The target was a lipocalin-like domain-containing protein from Aspergillaceae.

Target sequence: MGSQHDIEQALLGSWSLLEFRSQLQDGGEMFPMGKGARGIINYNPNGRMSVQLQPAVIKKVKETVNDLLAYTGRYSVETKSDGSVMVKHHLELCSWPEEDGSYQSRKVELFENQLVLSSPAPLNVEGIAQRIVLRWQKIE

Starting nanobody, numbered sequentially along the chain: EVQLQASGGGLVQAGGSLRLSCAASRSNIIFLTMGWYRQAPGKQRELVASILLSGETKYPDSVKGRFAISRDNAENTVYLQMNSLKPEDTAVYYCNTFTYFDKQFWGQGTQVTVSS

Co-folded model of the target and the binder:
Amino acid sequence: MGSQHDIEQALLGSWSLLEFRSQLQDGGEMFPMGKGARGIINYNPNGRMSVQLQPAVIKKVKETVNDLLAYTGRYSVETKSDGSVMVKHHLELCSWPEEDGSYQSRKVELFENQLVLSSPAPLNVEGIAQRIVLRWQKIE
Amino acid sequence: EVQLQASGGGLVQAGGSLRLSCAASRSNIIFLTMGWYRQAPGKQRELVASILLSGETKYPDSVKGRFAISRDNAENTVYLQMNSLKPEDTAVYYCNTFTYFDKQFWGQGTQVTVSS
Repeated sequence: MGSQHDIEQALLGSWSLLEFRSQLQDGGEMFPMGKGARGIINYNPNGRMSVQLQPAVIKKVKETVNDLLAYTGRYSVETKSDGSVMVKHHLELCSWPEEDGSYQSRKVELFENQLVLSSPAPLNVEGIAQRIVLRWQKIE
Repeated sequence: EVQLQASGGGLVQAGGSLRLSCAASRSNIIFLTMGWYRQAPGKQRELVASILLSGETKYPDSVKGRFAISRDNAENTVYLQMNSLKPEDTAVYYCNTFTYFDKQFWGQGTQVTVSS
């Protein structure tokens, strides 16, 4: 992995979701949105990003949009002292309005045409540590 | 703000059953995981059941086969069917949810008391 600038350049573009999983502390995996979840994430040169995620299991069919999560905002990349790389998303508009103005951090790993974004640390739910992991493929 | 309302606790004889429910105040939020935890006096809070949006479930051995979790994704409501209850199941039961944004929400708890 190169410099922070190299990582910022590598993020640019559009990526389609390959897999959305929850990684458990014991090494197990679960698929909270189902194995067929779909999504697109975009990172633009003007410092803006957007995400659309759709679970494989769409159960909310009332007068609302199907279980689609969408948000857009700004992003920045930070390299930590231990060499790990984080992207921070500053949400400006979200399909869940209470998240407007909030920040989301993801650990960044890049491999050829794949991007992995994950929870920076395990999410502690007393007795179960979990980490969200999203694997993306570059859209040409 | 997301609020979780748990209900269905009470006093029951050993061998009996109870059904807990927990409804979220918002139906338009996608909860990746919904679950039930319990805490007996002097003990650590422990997981008793979790269920993903996909329907995938997880149980510790202490309740496996006796408890069944389910969820209604349209109403963002999670249920816990507790069968073959034992005195050691006596605890305050809490519902819990996680969202995509790494946020956790807890209900206020409902008391379950199992008499011998």

All structures and binding effects described here were inferred by computation, not observed in experiments.

The first step made Y100V/D102E in the binder's CDR3. Y100 had packed against the target's F20, L53, L69, Y71 and L134 and hydrogen-bonded to Y71 and R106, while D102 had a salt bridge to R106 and a hydrogen bond to S119. Predicted affinity rose, and this became the working design. V100 still touched F20 and L69. E102 kept both polar interactions and also reached the target's L123 and I132, so its extra methylene may have helped offset the lost ring.

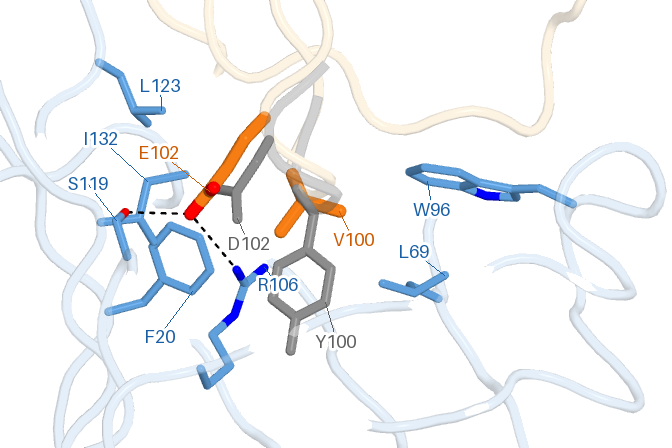
Y100V/D102E, with old side chains in gray, new ones in orange, and target residues including F20, L69, R106 and L123 in blue. In every panel, a dashed line is a polar contact in that particular model; some don't hold up in repeat predictions, and the text doesn't count them.

Next came L32M/V100W. In CDR1, L32 had rested on the target's F20, P32 and M33, and V100 on F20 and L69. The pair was computed to be strongly unfavorable and was dropped. W100 reached much of the tyrosine's former pocket, but the binder shifted and M32 moved to the target's W96. The indole may have crowded position 32 away from F20.

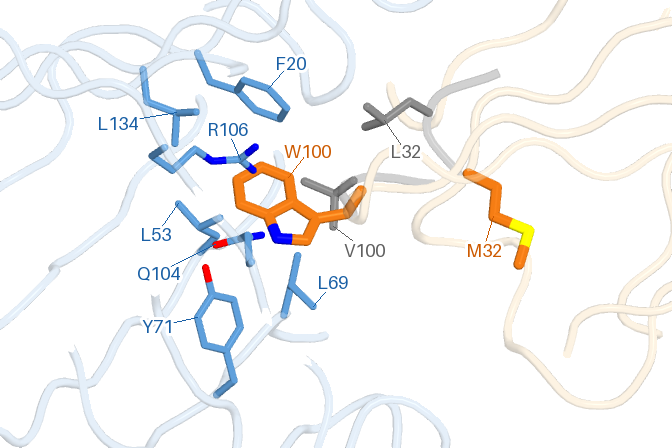
L32M/V100W near target residues F20, L53, L69, Y71 and L134.

I30Q/F98L changed CDR1 and CDR3 together. I30 had contacted the target's M33, P55, D67 and L69, and F98 its L123, V125 and I132. Predicted affinity fell sharply, so the working design stayed. The variant could not be placed reliably on the target, leaving no new contacts to interpret. Weakening two largely hydrophobic patches at once was one possible cause.

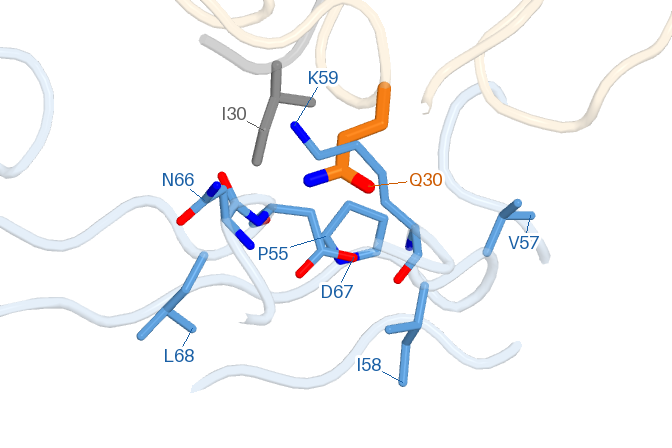
I30Q, overlaid on the earlier design's pose, near target residues P55, I58, D67 and L68.

The following step tried L52T/V100F. In CDR2, L52 had lain against the target's M30 and P32, while V100 met F20 and L69. Predicted affinity was essentially unchanged, and neither mutation was kept. T52 retained both partners. F100 added packing with the target's L53, Q104 and L134, plus backbone hydrogen bonds to its Q104 and R106. The pocket could apparently hold a phenyl ring, though the pair brought no net gain.

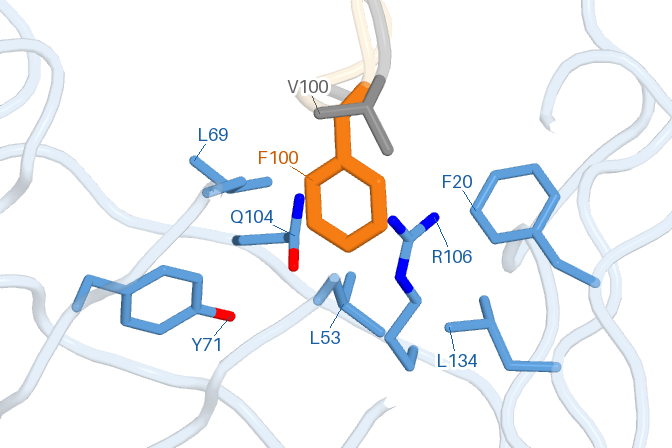
V100F among target residues F20, L53, L69, Q104, R106 and L134.

L32Y/F98Y introduced tyrosine where L32 had touched the target's F20, P32 and M33, and where F98 had touched its L123, V125 and I132. This was predicted to weaken binding greatly and was set aside. No dependable model of the complex emerged. A bulkier residue at 32 or a buried hydroxyl at 98 might have fitted poorly.

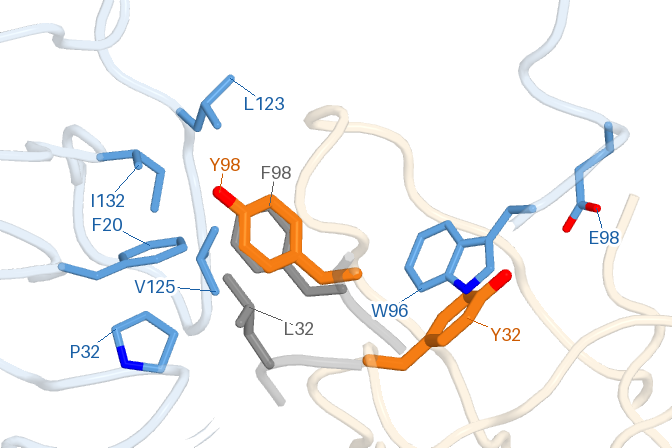
L32Y/F98Y with target residues F20, P32, L123, V125 and I132.

In T33S/L52N, the threonine had only grazed the target's E126, and the leucine had packed against M30 and P32. Predicted affinity was higher, and both mutations entered the working design. S33 now packed against E126 and hydrogen-bonded to it, N52 kept only P32, and the binder's L53 gained a backbone hydrogen bond with P32. Removing threonine's methyl group may have let the hydroxyl approach the glutamate, although neither mutation was tested alone.

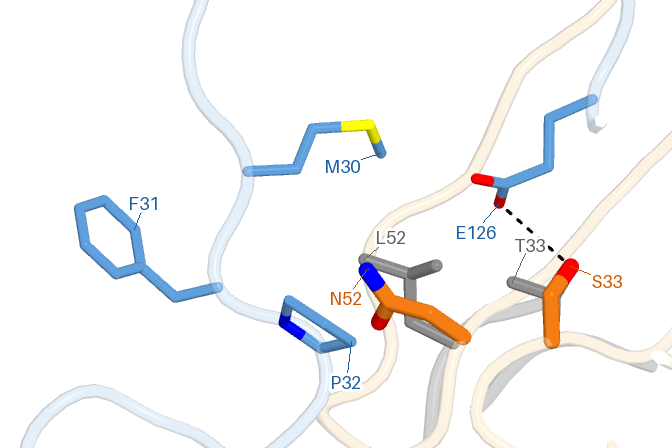
T33S/L52N beside target residues M30, F31, P32 and E126.

N52Y/T99R followed. N52 had touched the target's P32, and T99, in CDR3, its W96. Predicted affinity fell steeply, and the pair was discarded. Y52 added contact with the target's M30 and a hydrogen bond to Q130, while R99 formed a salt bridge with E98. However, the binder moved and its R26 lost its own bridge to E98, suggesting that the new interactions displaced existing ones.

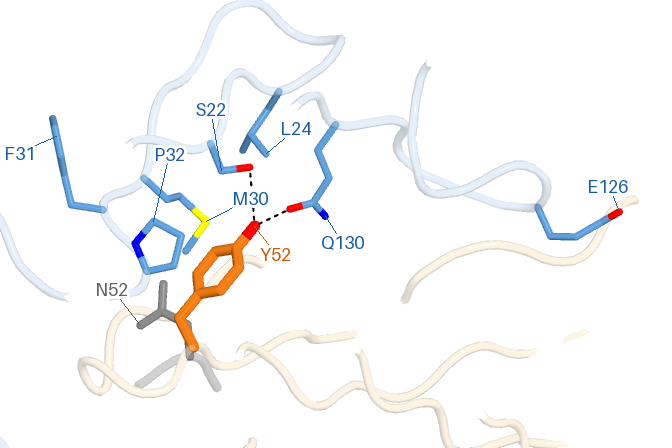
N52Y near target residues M30, P32, E126 and Q130.

S33I/V100F replaced the serine bonded to the target's E126 and the valine that now contacted its F20, L69, W96 and R106. The combination was computed to be highly unfavorable and was not retained. I33 turned to the target's M30, while F100 occupied its pocket much as before. Because F100 had been tolerated alongside L52T, losing the hydroxyl at 33 seemed the likelier problem.

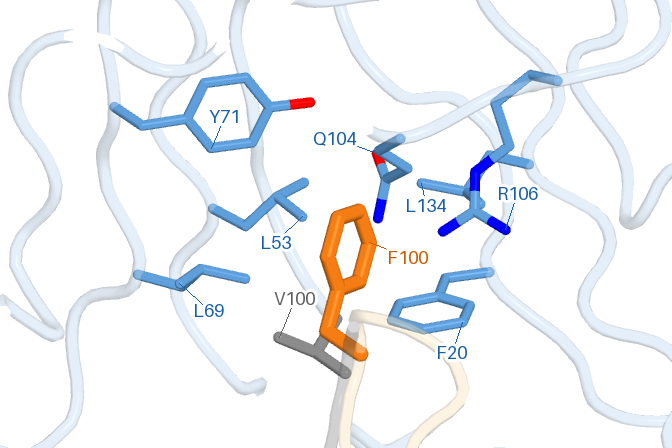
V100F with target residues F20, L53, L69, Y71 and L134.

N52M/L53M altered two CDR2 neighbors. N52 had packed against the target's P32, and the binder's L53 had touched P55 while bonding to the P32 backbone. Predicted affinity was far lower, leaving the working design in place. M52 added the target's M30, and M53 kept the backbone bond but traded P55 for M33. The binder shifted and its I30 also left P55, perhaps because the longer side chains changed how the loops were seated.

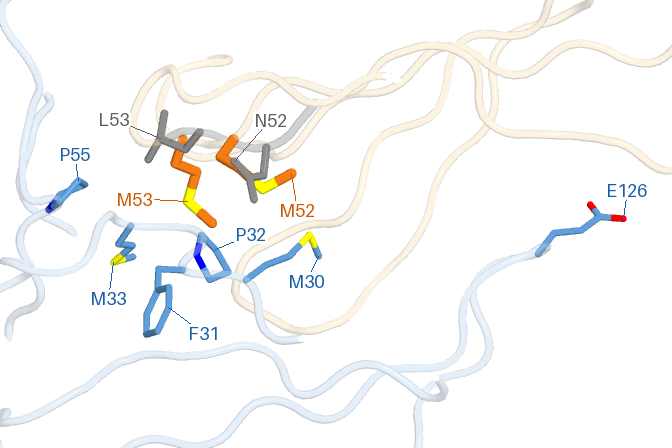
N52M/L53M beside target residues M30, P32, M33 and P55.

Another step made I30M/N52F. I30 had nestled among the target's M33, P55, L69 and W96, with N52 against P32. The pair was predicted to weaken binding substantially and was rejected. M30 of the binder kept only L69 and W96, and although F52 reached the target's M30, S33 lost its hold on E126. Branched isoleucine may have suited its site better, or the ring at 52 may have disturbed the serine.

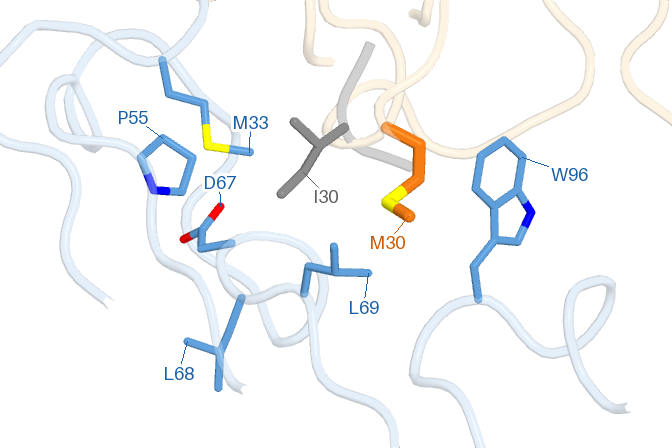
I30M among target residues M33, P55, L69 and W96.

R26Y/F101A changed a CDR1 arginine paired with the target's E98 and a CDR3 phenylalanine surrounded by the target's L69, Y71, L91, C94, W96, E99 and Q104. Predicted affinity fell by a large margin, so neither was carried forward. Y26 found no lasting partner, and A101 touched only W96 and E99. Emptying that mostly hydrophobic pocket was probably costly, and the lost salt bridge may have contributed.

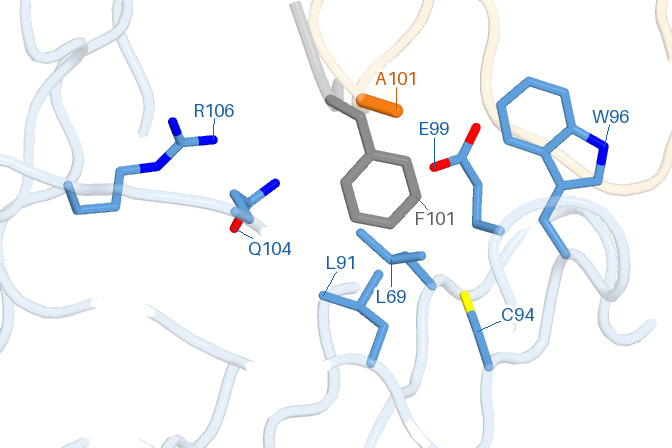
F101A with target residues L69, L91, C94, W96 and E99.

I29V/N52G shortened I29, a CDR1 residue lying on the target's W96, and removed the side chain of N52 beside P32. The result was computed to be very unfavorable, and the working design stood. V29 still met W96, while G52 only brushed the target's M30 and P32. These modest changes did not readily explain so large an effect, though glycine could have loosened CDR2.

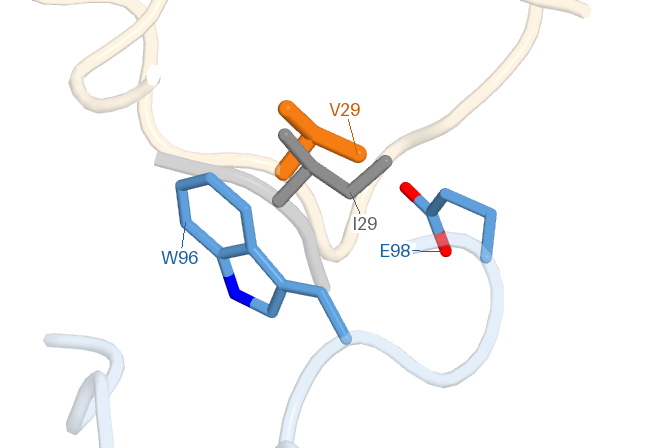
I29V next to target residues W96 and E98.

N52L/V100F restored the original leucine where N52 had touched the target's P32, and again replaced the valine next to F20, L69 and W96. Predicted affinity was lower, and the variant was dropped. L52 regained the target's M30 and F100 reached its L53, Q104 and L134. Yet S33 lost its packing against E126, and the binder's L53 lost its backbone bond to P32, hinting that asparagine had supported both.

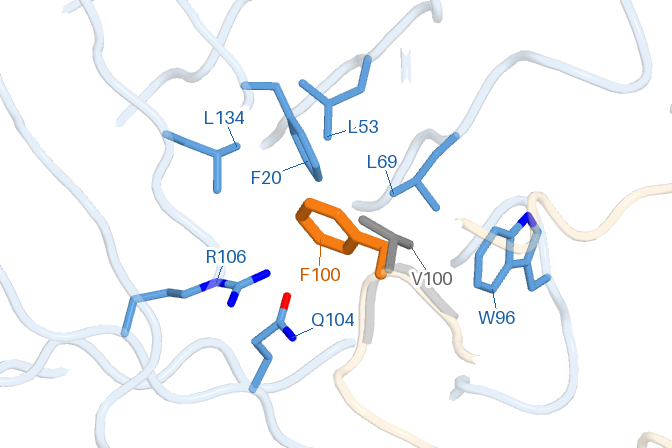
V100F near target residues F20, L69, W96, Q104 and R106.

V100F/F101Y changed adjacent CDR3 residues. V100 had a backbone hydrogen bond to the target's R106 besides its packing, and F101 had filled the pocket containing L91 and C94. Binding was predicted to weaken markedly, so both were left behind. F100 packed more widely but lacked the R106 bond, and Y101 lost the target's C94 and Q104. The added hydroxyl, or two neighboring rings, may have unseated the loop.

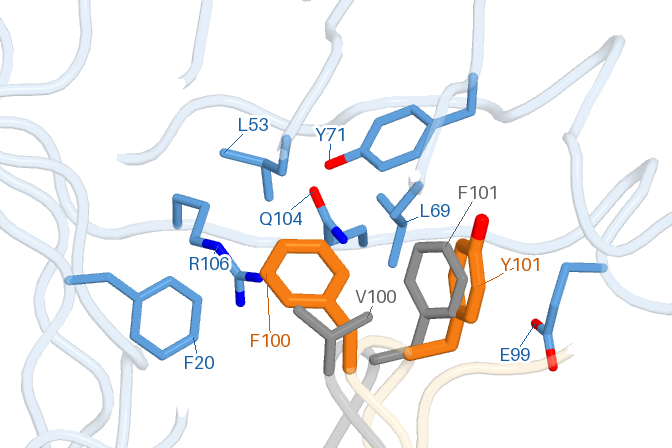
V100F/F101Y among target residues F20, L69, Y71, E99 and Q104.

K58R/F98M came next. K58, in CDR2, had touched the target's M30 and E126, while F98 by now contacted only V125. The step was computed to be favorable and became the working design. R58 kept M30, added the target's I128 and hydrogen-bonded to the E126 backbone, while M98 packed against both L123 and V125. Arginine's broad hydrogen-bonding group and methionine's flexibility may each have improved the fit around this stretch of the target.

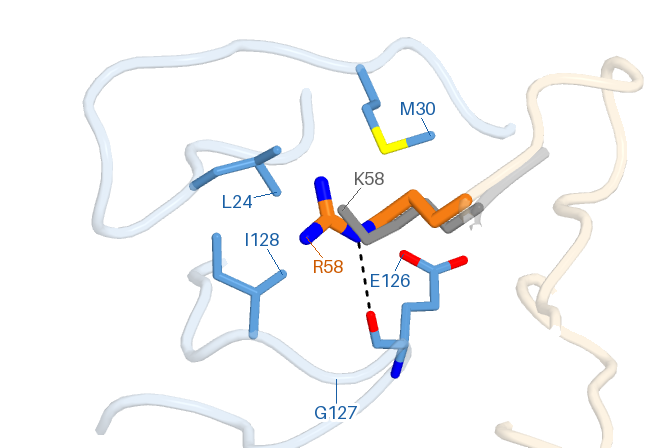
K58R beside target residues M30, E126, G127 and I128.

The best design overall carried T33S/L52N/K58R/F98M/Y100V/D102E, and its predicted affinity was far higher than that of the starting nanobody.

Final sequence: EVQLQASGGGLVQAGGSLRLSCAASRSNIIFLSMGWYRQAPGKQRELVASINLSGETRYPDSVKGRFAISRDNAENTVYLQMNSLKPEDTAVYYCNTMTVFEKQFWGQGTQVTVSS

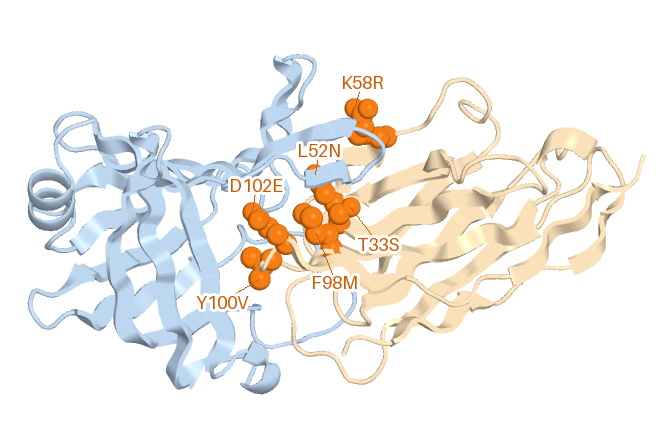
The whole final complex, with the target in pale blue, the binder in pale orange and the mutated side chains as orange spheres.

For this target, the predictions favored a hydrophobic center: phenylalanine at binder position 101 in the target's L69, Y71, L91 and W96 pocket, with aliphatic I29, I30 and L32 covering its W96, M33 and F20. Valine sufficed at 100, and flexible methionine at 98 suited the target's L123 and V125. Around that center they favored polar partners, with E102 facing the target's R106, K103 facing E99, S33 and R58 bonding to E126, and a compact asparagine at 52 beside P32.

Because mutations came in pairs, individual preferences remained inferences. The predictions argued against shrinking or hydroxylating F101, replacing the aliphatic CDR1 residues, making 33 hydrophobic, placing tryptophan at 100, or putting glycine or a bulky residue at 52. Larger side chains often gained local contacts while the binder lost others elsewhere.